# Substitutions in a minibinder against bacterial MsrA

The binder covers a short stretch of the surface of bacterial peptide methionine sulfoxide reductase MsrA. The patch is mostly polar loop, with a small helical segment, and it offers hydrophobic footholds in an isoleucine and a methionine. The binder is a helical protein of 78 residues.

Target sequence: MGNFKEIYLAGGCFWGVEKFFKMAPGVIETSVGYANGQTLDTNYDILKMTDHVEVVYIKYDEDIISLNQLLDYYFSIIDPTSINRQGLDEGRQYRTGIYYVDKEESHTIKEKIENEQNKYSREIQVEVRPLKHYILAEEYHQNYLDKNPNGYCHIDLESAVKIFGKNKDIRQS

Starting binder: RPLTPLERKFVRTMRIFAEAFGNKLADEREAGGDALAAFRDFAADMRETYLEVFGEEAPRFEPEYEEVVAELRRQAAQ

A model of the two together, with the target as the first chain:
């Protein structure tokens, strides 16, 4: 057991969210999948029937990046006040959410959201729930933007990754 | 005989739909909702999703659908 932690983040289409977090210092491993729906099994084609959310699994080294800093990165790429929509992608599978594995983190996450709320006049709609289950998405979805560099991405990655350069000294986060 | 890949996809998909319906119905009953409305909503979503997954329309039940609706109304009126 090193200082590795896990969390599941939903910020719209998981292709772009995965690509963004793969470039974040301290992130060790990512995968994409479906979480916290009405059934224990699902796939990409039937998500609206099963009410699963697209998530990115993130394993990170807590010696390099704290949960708070990871969540700073998360909030930098989402519209946290939208409901079931990110960019041009609409549907409950694109709802925003933070799904934790370690229940001790729930207090930290909720405090983070309270602090983030000060930046917005509208209520933050990011769901905070324990992870109930995670279904790994089909292989062609994994590392999609590495395999397809010109593929669809709802995030302006060129602009978004500048936060990593600013935060190379994570001791300030 | 062993099922074809398409037949296996169909069976798996229908099992998932049944589980989703059961859980949606349970949520509606806990919220004091209308089971007939939940059934109609699910059937509409299922027919649309069936077309997306299998590339053809689900079988039509117009006469039998109305009988099912009428029966559910009778049961809900108790």

On binder helix 1, I16 and F17 lie against target I46, while R12, E19, N23 and D27 make polar contacts along the target loop from Q38 to T42. Binder F17 also joins F42, D45, M46 and T49 of helix 2 around target M49. All structures and effects described here are a model's predictions, unverified by experiment.

Substitutions always refer to the binder. Each mutant is made from, and compared with, the parent sequence, meaning the best design so far.

## I16Y/E52Q

Binder I16 rests against target T39, D41 and I46, while E52 only grazes target D45. For the I16Y/E52Q mutant, we would expect weaker binding than for the parent sequence. No reliable bound arrangement emerges. Tyrosine may fit poorly in the space isoleucine fills, but its effect cannot be separated from that of E52Q. Neither is kept.

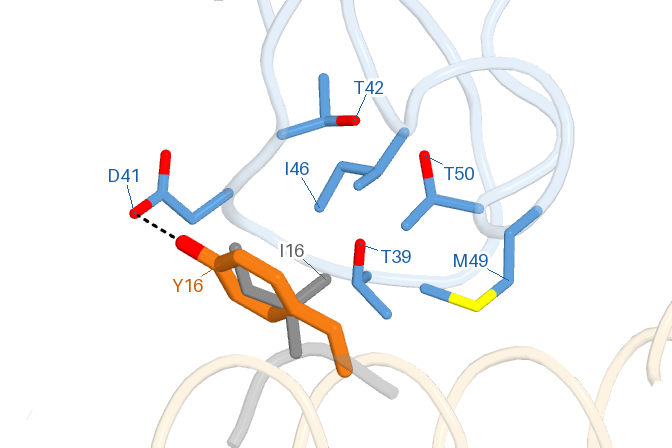
Binder I16Y near target T39, D41 and I46, with the old side chain gray, the new one orange and target residues blue. The close-ups each come from a single predicted structure, whose polar contacts are dashed; a bond that most other predictions lack is treated as absent in the text.

## I16R/D27T/D45M/V53I

Besides I16, this mutant changes binder D27, which hydrogen-bonds to target Q38; binder D45, which leans on target M49; and binder V53, which brushes target D45 and I46. The substitutions leave the binder's predicted hold looser, and they are dropped. The model cannot place the mutant with confidence. Disturbed packing and a lost hydrogen bond are both plausible causes.

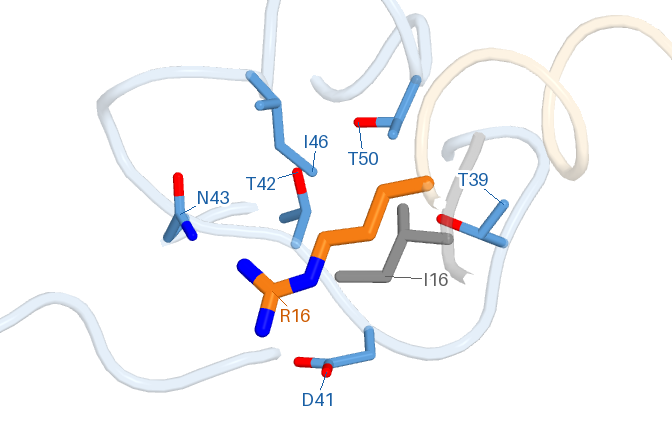
Binder I16R near target T39, D41 and I46.

## K24S

Binder K24, on helix 1, makes only glancing contact with target Q38. The prediction for K24S is weakened binding, so the parent sequence stands. The mutant has no dependable modelled position on the target, and the lysine's marginal contact does not explain the result.

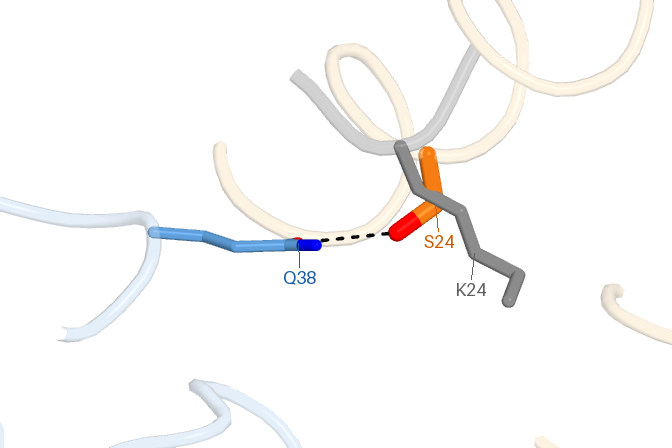
Binder K24S beside target Q38.

## E19Q/D45Q/E48K/V53I

Binder E19 lies against target T39 and hydrogen-bonds to the backbone of target L40. On binder helix 2, D45 meets target M49, E48 forms a salt bridge with target K48, and V53 skims target D45 and I46. With all four substitutions applied, binding is predicted to be reduced, and none is retained. The new contacts are uncertain. E48K would bring like charges together, a possible cost that this mutant does not isolate.

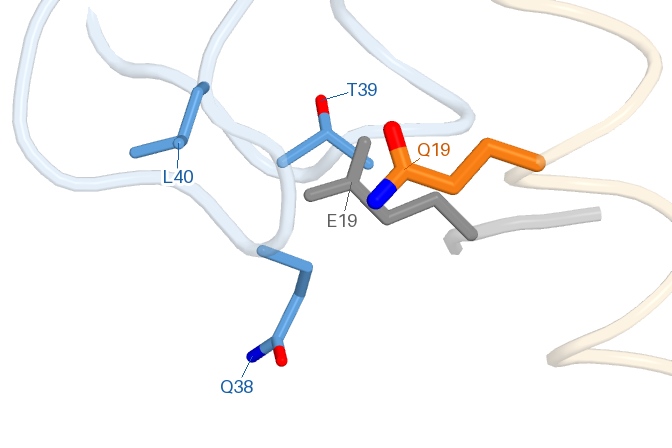
Binder E19Q near target Q38, T39 and L40.

## E56P

Binder E56 sits in a loop and has no consistent contact with the target. The computed verdict on E56P is beneficial, and the mutant becomes the parent sequence. Proline makes no lasting contact either, so the interface offers no explanation. Its ring restricts the backbone and may steady the loop after helix 2.

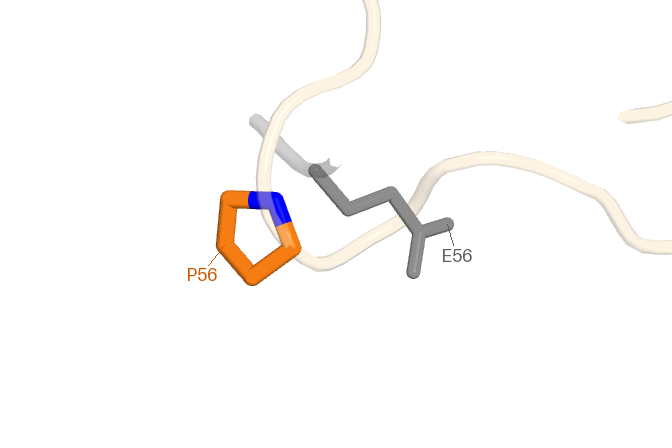
Binder E56P, with no target residue near enough to draw.

## A20V

Binder A20, on helix 1, lightly touches target Q38, T39, M49 and T50. Given A20V, the model expects greatly diminished binding, and alanine stays. No convincing complex is found. Alanine's methyl group faces the place where the target's loop and helix meet, and branched valine probably needs more room than is available.

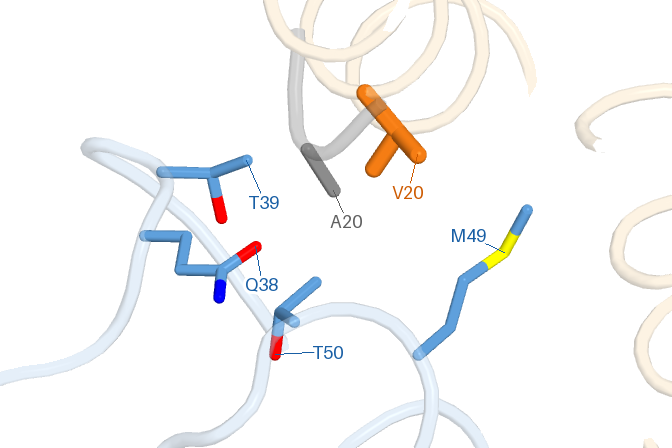
Binder A20V among target Q38, T39, M49 and T50.

## I16V/F17Q/F42W/T49S

Binder I16 contacts target T39, D41 and I46. Binder F17 and T49 each bear on target I46 and M49, and binder F42 also meets that methionine. For this mutant, we would expect far weaker binding than for the parent sequence, which is retained. Its placement on the target is unresolved. I16V, F17Q and T49S all remove nonpolar surface, which may undermine the central packing, but no one substitution can be blamed.

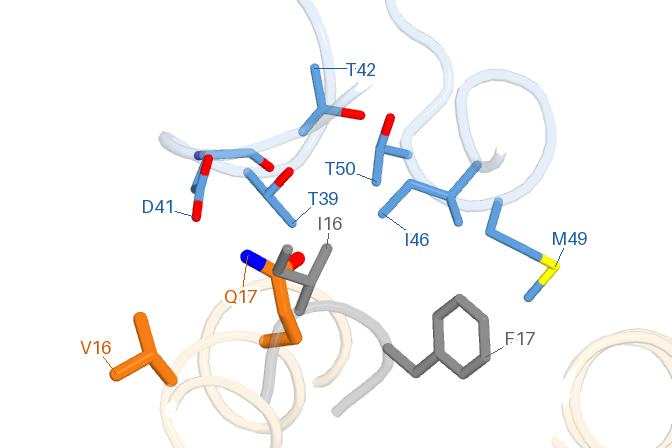
Binder I16V/F17Q near target T39, D41, I46 and M49, with the mutant laid onto the parent's pose.

## F17M

The ring of binder F17 lies against target I46 and M49. F17M leaves the modelled hold on the target looser and is discarded. The model settles on no trustworthy arrangement. Methionine is also hydrophobic, so the result suggests that the breadth and rigidity of the ring matter as well.

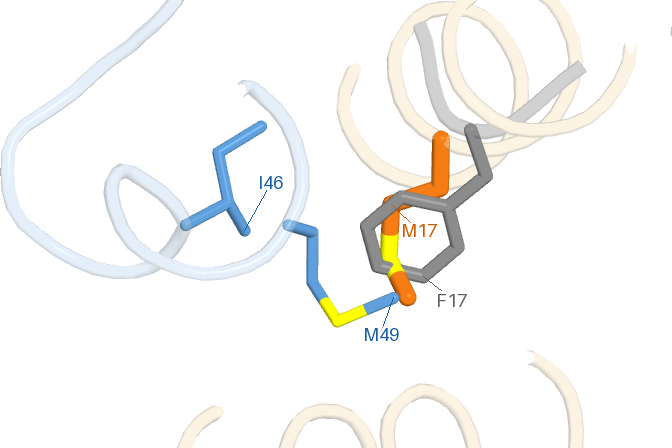
Binder F17M beside target I46 and M49.

## F42W/M46S

Binder F42 and M46, a turn apart on helix 2, both press against target M49. The prediction for F42W/M46S is improved binding, and both substitutions enter the parent sequence. The new tryptophan and serine still contact target M49, although binder D45 loses its packing there. A smaller neighbor may make room for the larger ring, but the individual contributions are unknown.

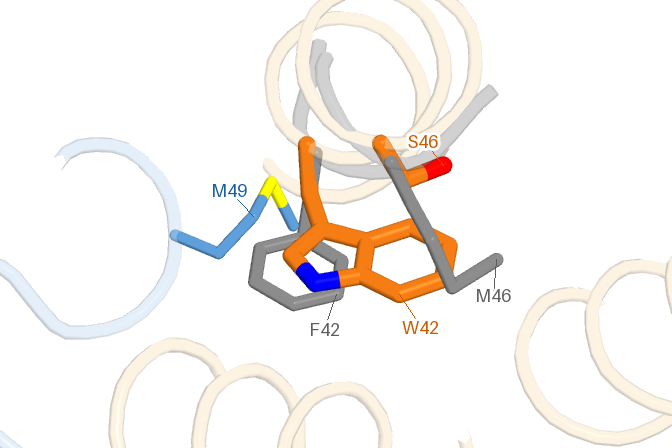
Binder F42W/M46S around target M49.

## A20D

In the current parent sequence, binder A20 just reaches target T39, M49 and T50. With A20D applied, predicted binding is sharply reduced, and the substitution is rejected. Aspartate presses on target M49 and T50, while binder F17 loses its packing against target I46. As with valine, extra bulk probably crowds the interface, and partly burying a charge may add to the cost.

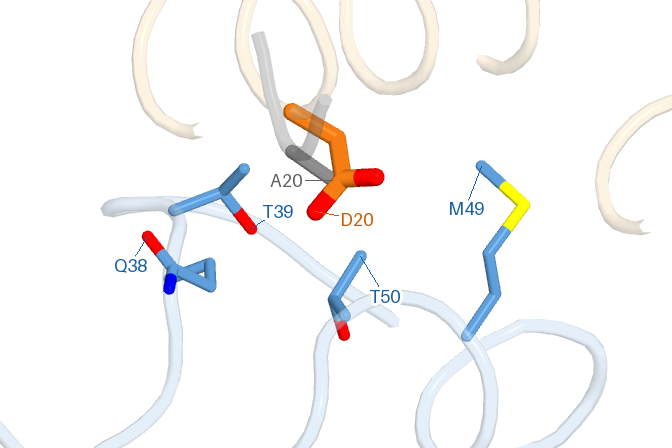
Binder A20D among target Q38, T39, M49 and T50.

## D27F

Binder D27 accepts a hydrogen bond from target Q38. The model judges D27F detrimental, so aspartate remains. Phenylalanine finds no stable contact with the target. Its side chain cannot replace the hydrogen bond, and the mutant likely gives up a useful polar interaction for an exposed hydrophobic ring.

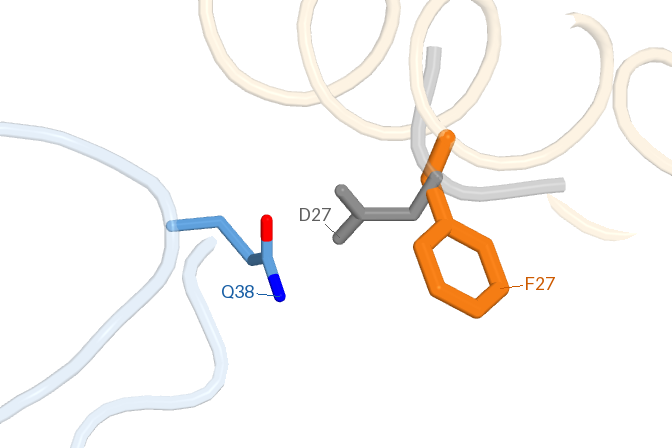
Binder D27F beside target Q38.

## K24S with F42W/M46S/E56P in place

Binder K24 still only grazes target Q38, but the parent sequence now carries F42W/M46S/E56P. Given K24S in this background, the model expects improved binding, and serine is adopted. Its own contact with target Q38 is faint, but binder A20 now settles against target T50, and binder D45 regains target M49. The same substitution was unfavorable earlier, so any closer seating that serine allows appears to depend on the surrounding sequence.

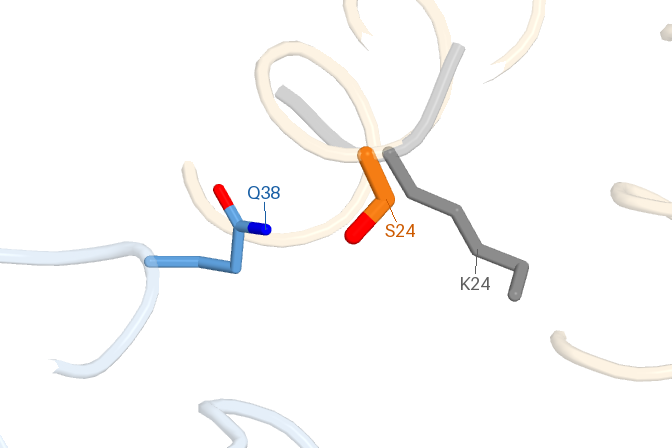
Binder K24S beside target Q38.

## P2N/V11A/E52Q/E64L

Binder P2 lies in a loop, V11 in helix 1, E52 in helix 2 and E64 in helix 3, and none consistently touches the target in this parent. For this mutant, we would expect stronger binding, and all four substitutions are carried forward. The new residues also lack lasting target contacts, so the interface does not explain the gain. An effect on the binder's own fold or charge is possible, with no single substitution identifiable as the cause.

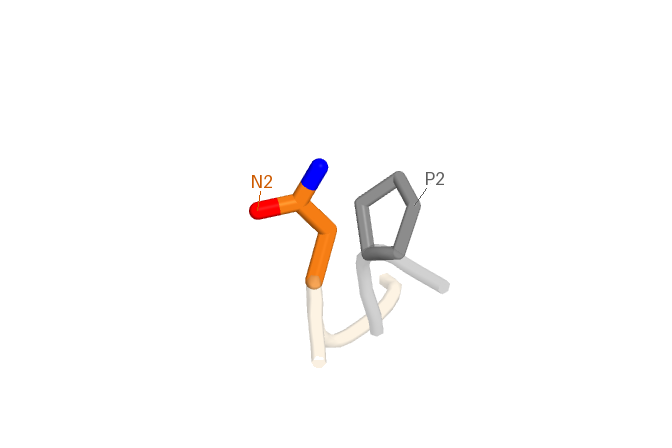
Binder P2N, with no target residue near enough to draw.

## I16A

Binder I16 now rests on target D41 and I46. I16A leaves the predicted hold looser, and isoleucine is kept. Alanine only skims target T39, I46 and T50, and the salt bridge between binder R12 and target D41 disappears. Isoleucine thus seems both to fill space and to support the neighboring charge pair.

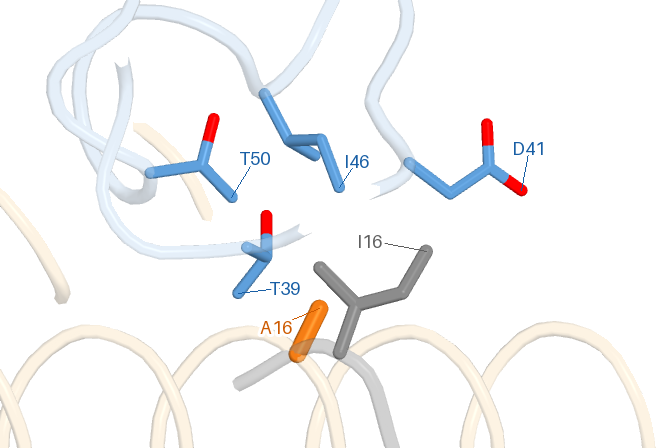
Binder I16A near target T39, D41, I46 and T50.

## R12K/I16R/E19D/N23D

Along binder helix 1, R12 pairs with target D41, I16 contacts target D41 and I46, and E19 meets target T39. Binder N23 lies against target Q38 and hydrogen-bonds to its backbone. The prediction for this mutant is greatly weakened binding, and it is set aside.

The binder adopts a different position. Its K12 and D19 have no regular partners, its R16 hydrogen-bonds to the backbone of target M49 and touches target D51, and its D23 forms a salt bridge with target K48. These new interactions apparently fail to compensate for the original contacts along the loop.

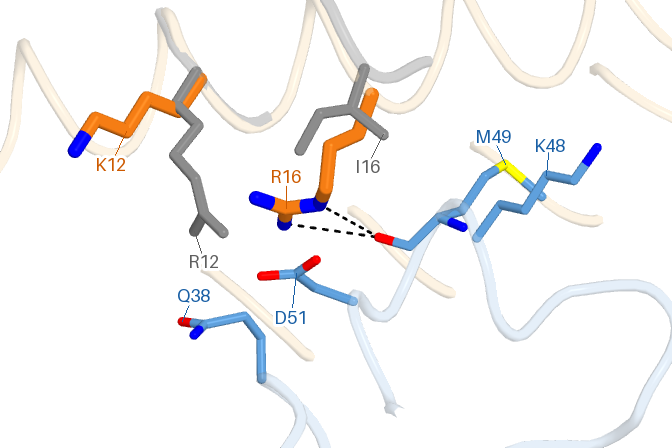
Binder R12K/I16R with target Q38, K48, M49 and D51, the old binder laid onto the new pose.

## R12M/I16K/S46A/V53A

Binder R12 and I16 share target D41, and I16 also meets target I46. Binder S46 contacts target M49, while binder V53 brushes target D45 and I46. With these substitutions applied, binding is expected to be much reduced, so the parent sequence stands. Binder K16 and A46 keep their predecessors' packing partners, but M12 and A53 make no persistent contact. Loss of the salt bridge is a plausible contributor, though the other substitutions may matter too.

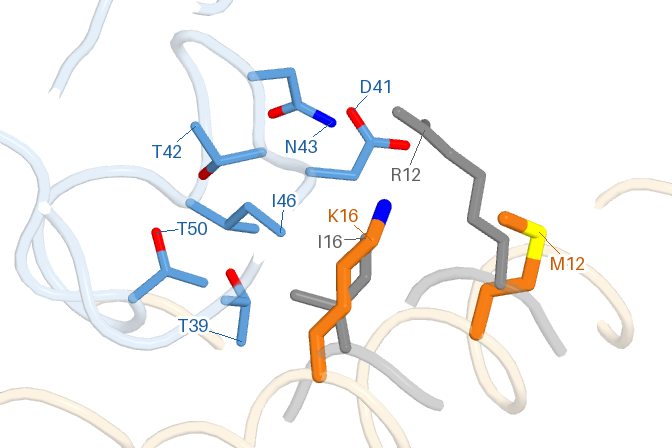
Binder R12M/I16K near target D41, T42 and I46.

## E48P

Binder E48, initially salt-bridged to target K48, touches it only lightly in this parent sequence. The computed verdict on E48P is detrimental, and glutamate stays. Proline does not engage the target, and packing is lost between binder A20 and target T50 and between binder D45 and target M49. Lacking a backbone amide hydrogen, proline probably distorts helix 2, which could account for effects beyond its own position.

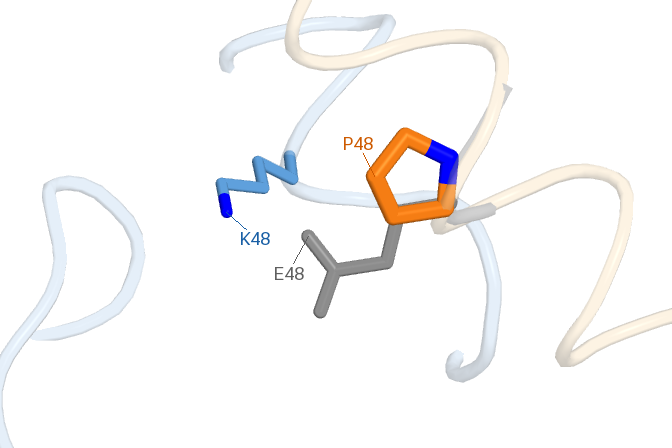
Binder E48P beside target K48.

## A20V with K24S in place

Binder A20 now sits directly against target T50. Given A20V in this background, the model expects greatly diminished binding, and the parent sequence is retained. Valine contacts target M49 and T50, and binder R12 gains a hydrogen bond to the backbone of target T42. However, target Q38 loses its packing with binder N23 and its hydrogen bond to binder D27, and binder D45 no longer lies against target K48. The larger side chain seems to gain local contact by displacing the surrounding interface.

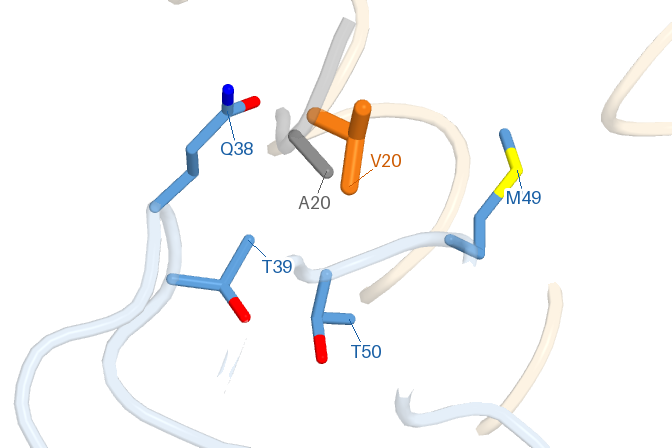
Binder A20V among target Q38, T39, M49 and T50.

## P2N/V11A/K24S/F42W/M46S/E52Q/E56P/E64L

The best design overall combines these substitutions. It is predicted to bind far better than the starting binder, and its interface is modelled with confidence.

Final binder: RNLTPLERKFARTMRIFAEAFGNSLADEREAGGDALAAFRDWAADSRETYLQVFGPEAPRFEPLYEEVVAELRRQAAQ

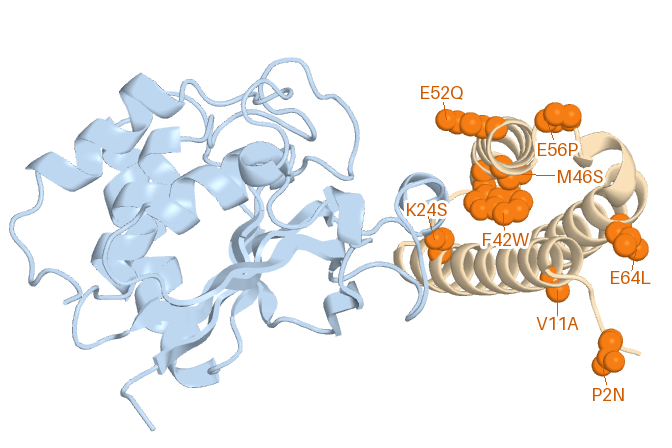
The final complex, with the target pale blue, the binder pale orange and side chains that differ from the start as orange spheres.

## What this surface of MsrA asks of a binder

The predictions favor close packing around target I46 and M49, carried by binder I16, F17, W42, S46 and T49. Position 16 suits a substantial aliphatic side chain, and position 17 prefers an aromatic ring to flexible methionine. Tryptophan at 42 and serine at 46 are favored as a pair. Position 20, facing target T50, does best with small alanine.

Around this center, the model favors matched polar partners. Binder R12 pairs with target D41, and binder D45 with target K48. Binder N23 and D27 hydrogen-bond to target Q38, and binder E19 rests on target T39. Serine at binder position 24 helps only in a suitable background, and substitutions away from the interface, such as proline in the loop at 56, can also help.

The predictions argue against enlarging binder position 20, trimming 16 to alanine, replacing the hydrogen-bonding side chain at 27 with a hydrophobic ring, or putting proline into helix 2 at 48. Combinations that remove R12 or place a positive charge at 16 are disfavored as well, although those substitutions are never tested alone.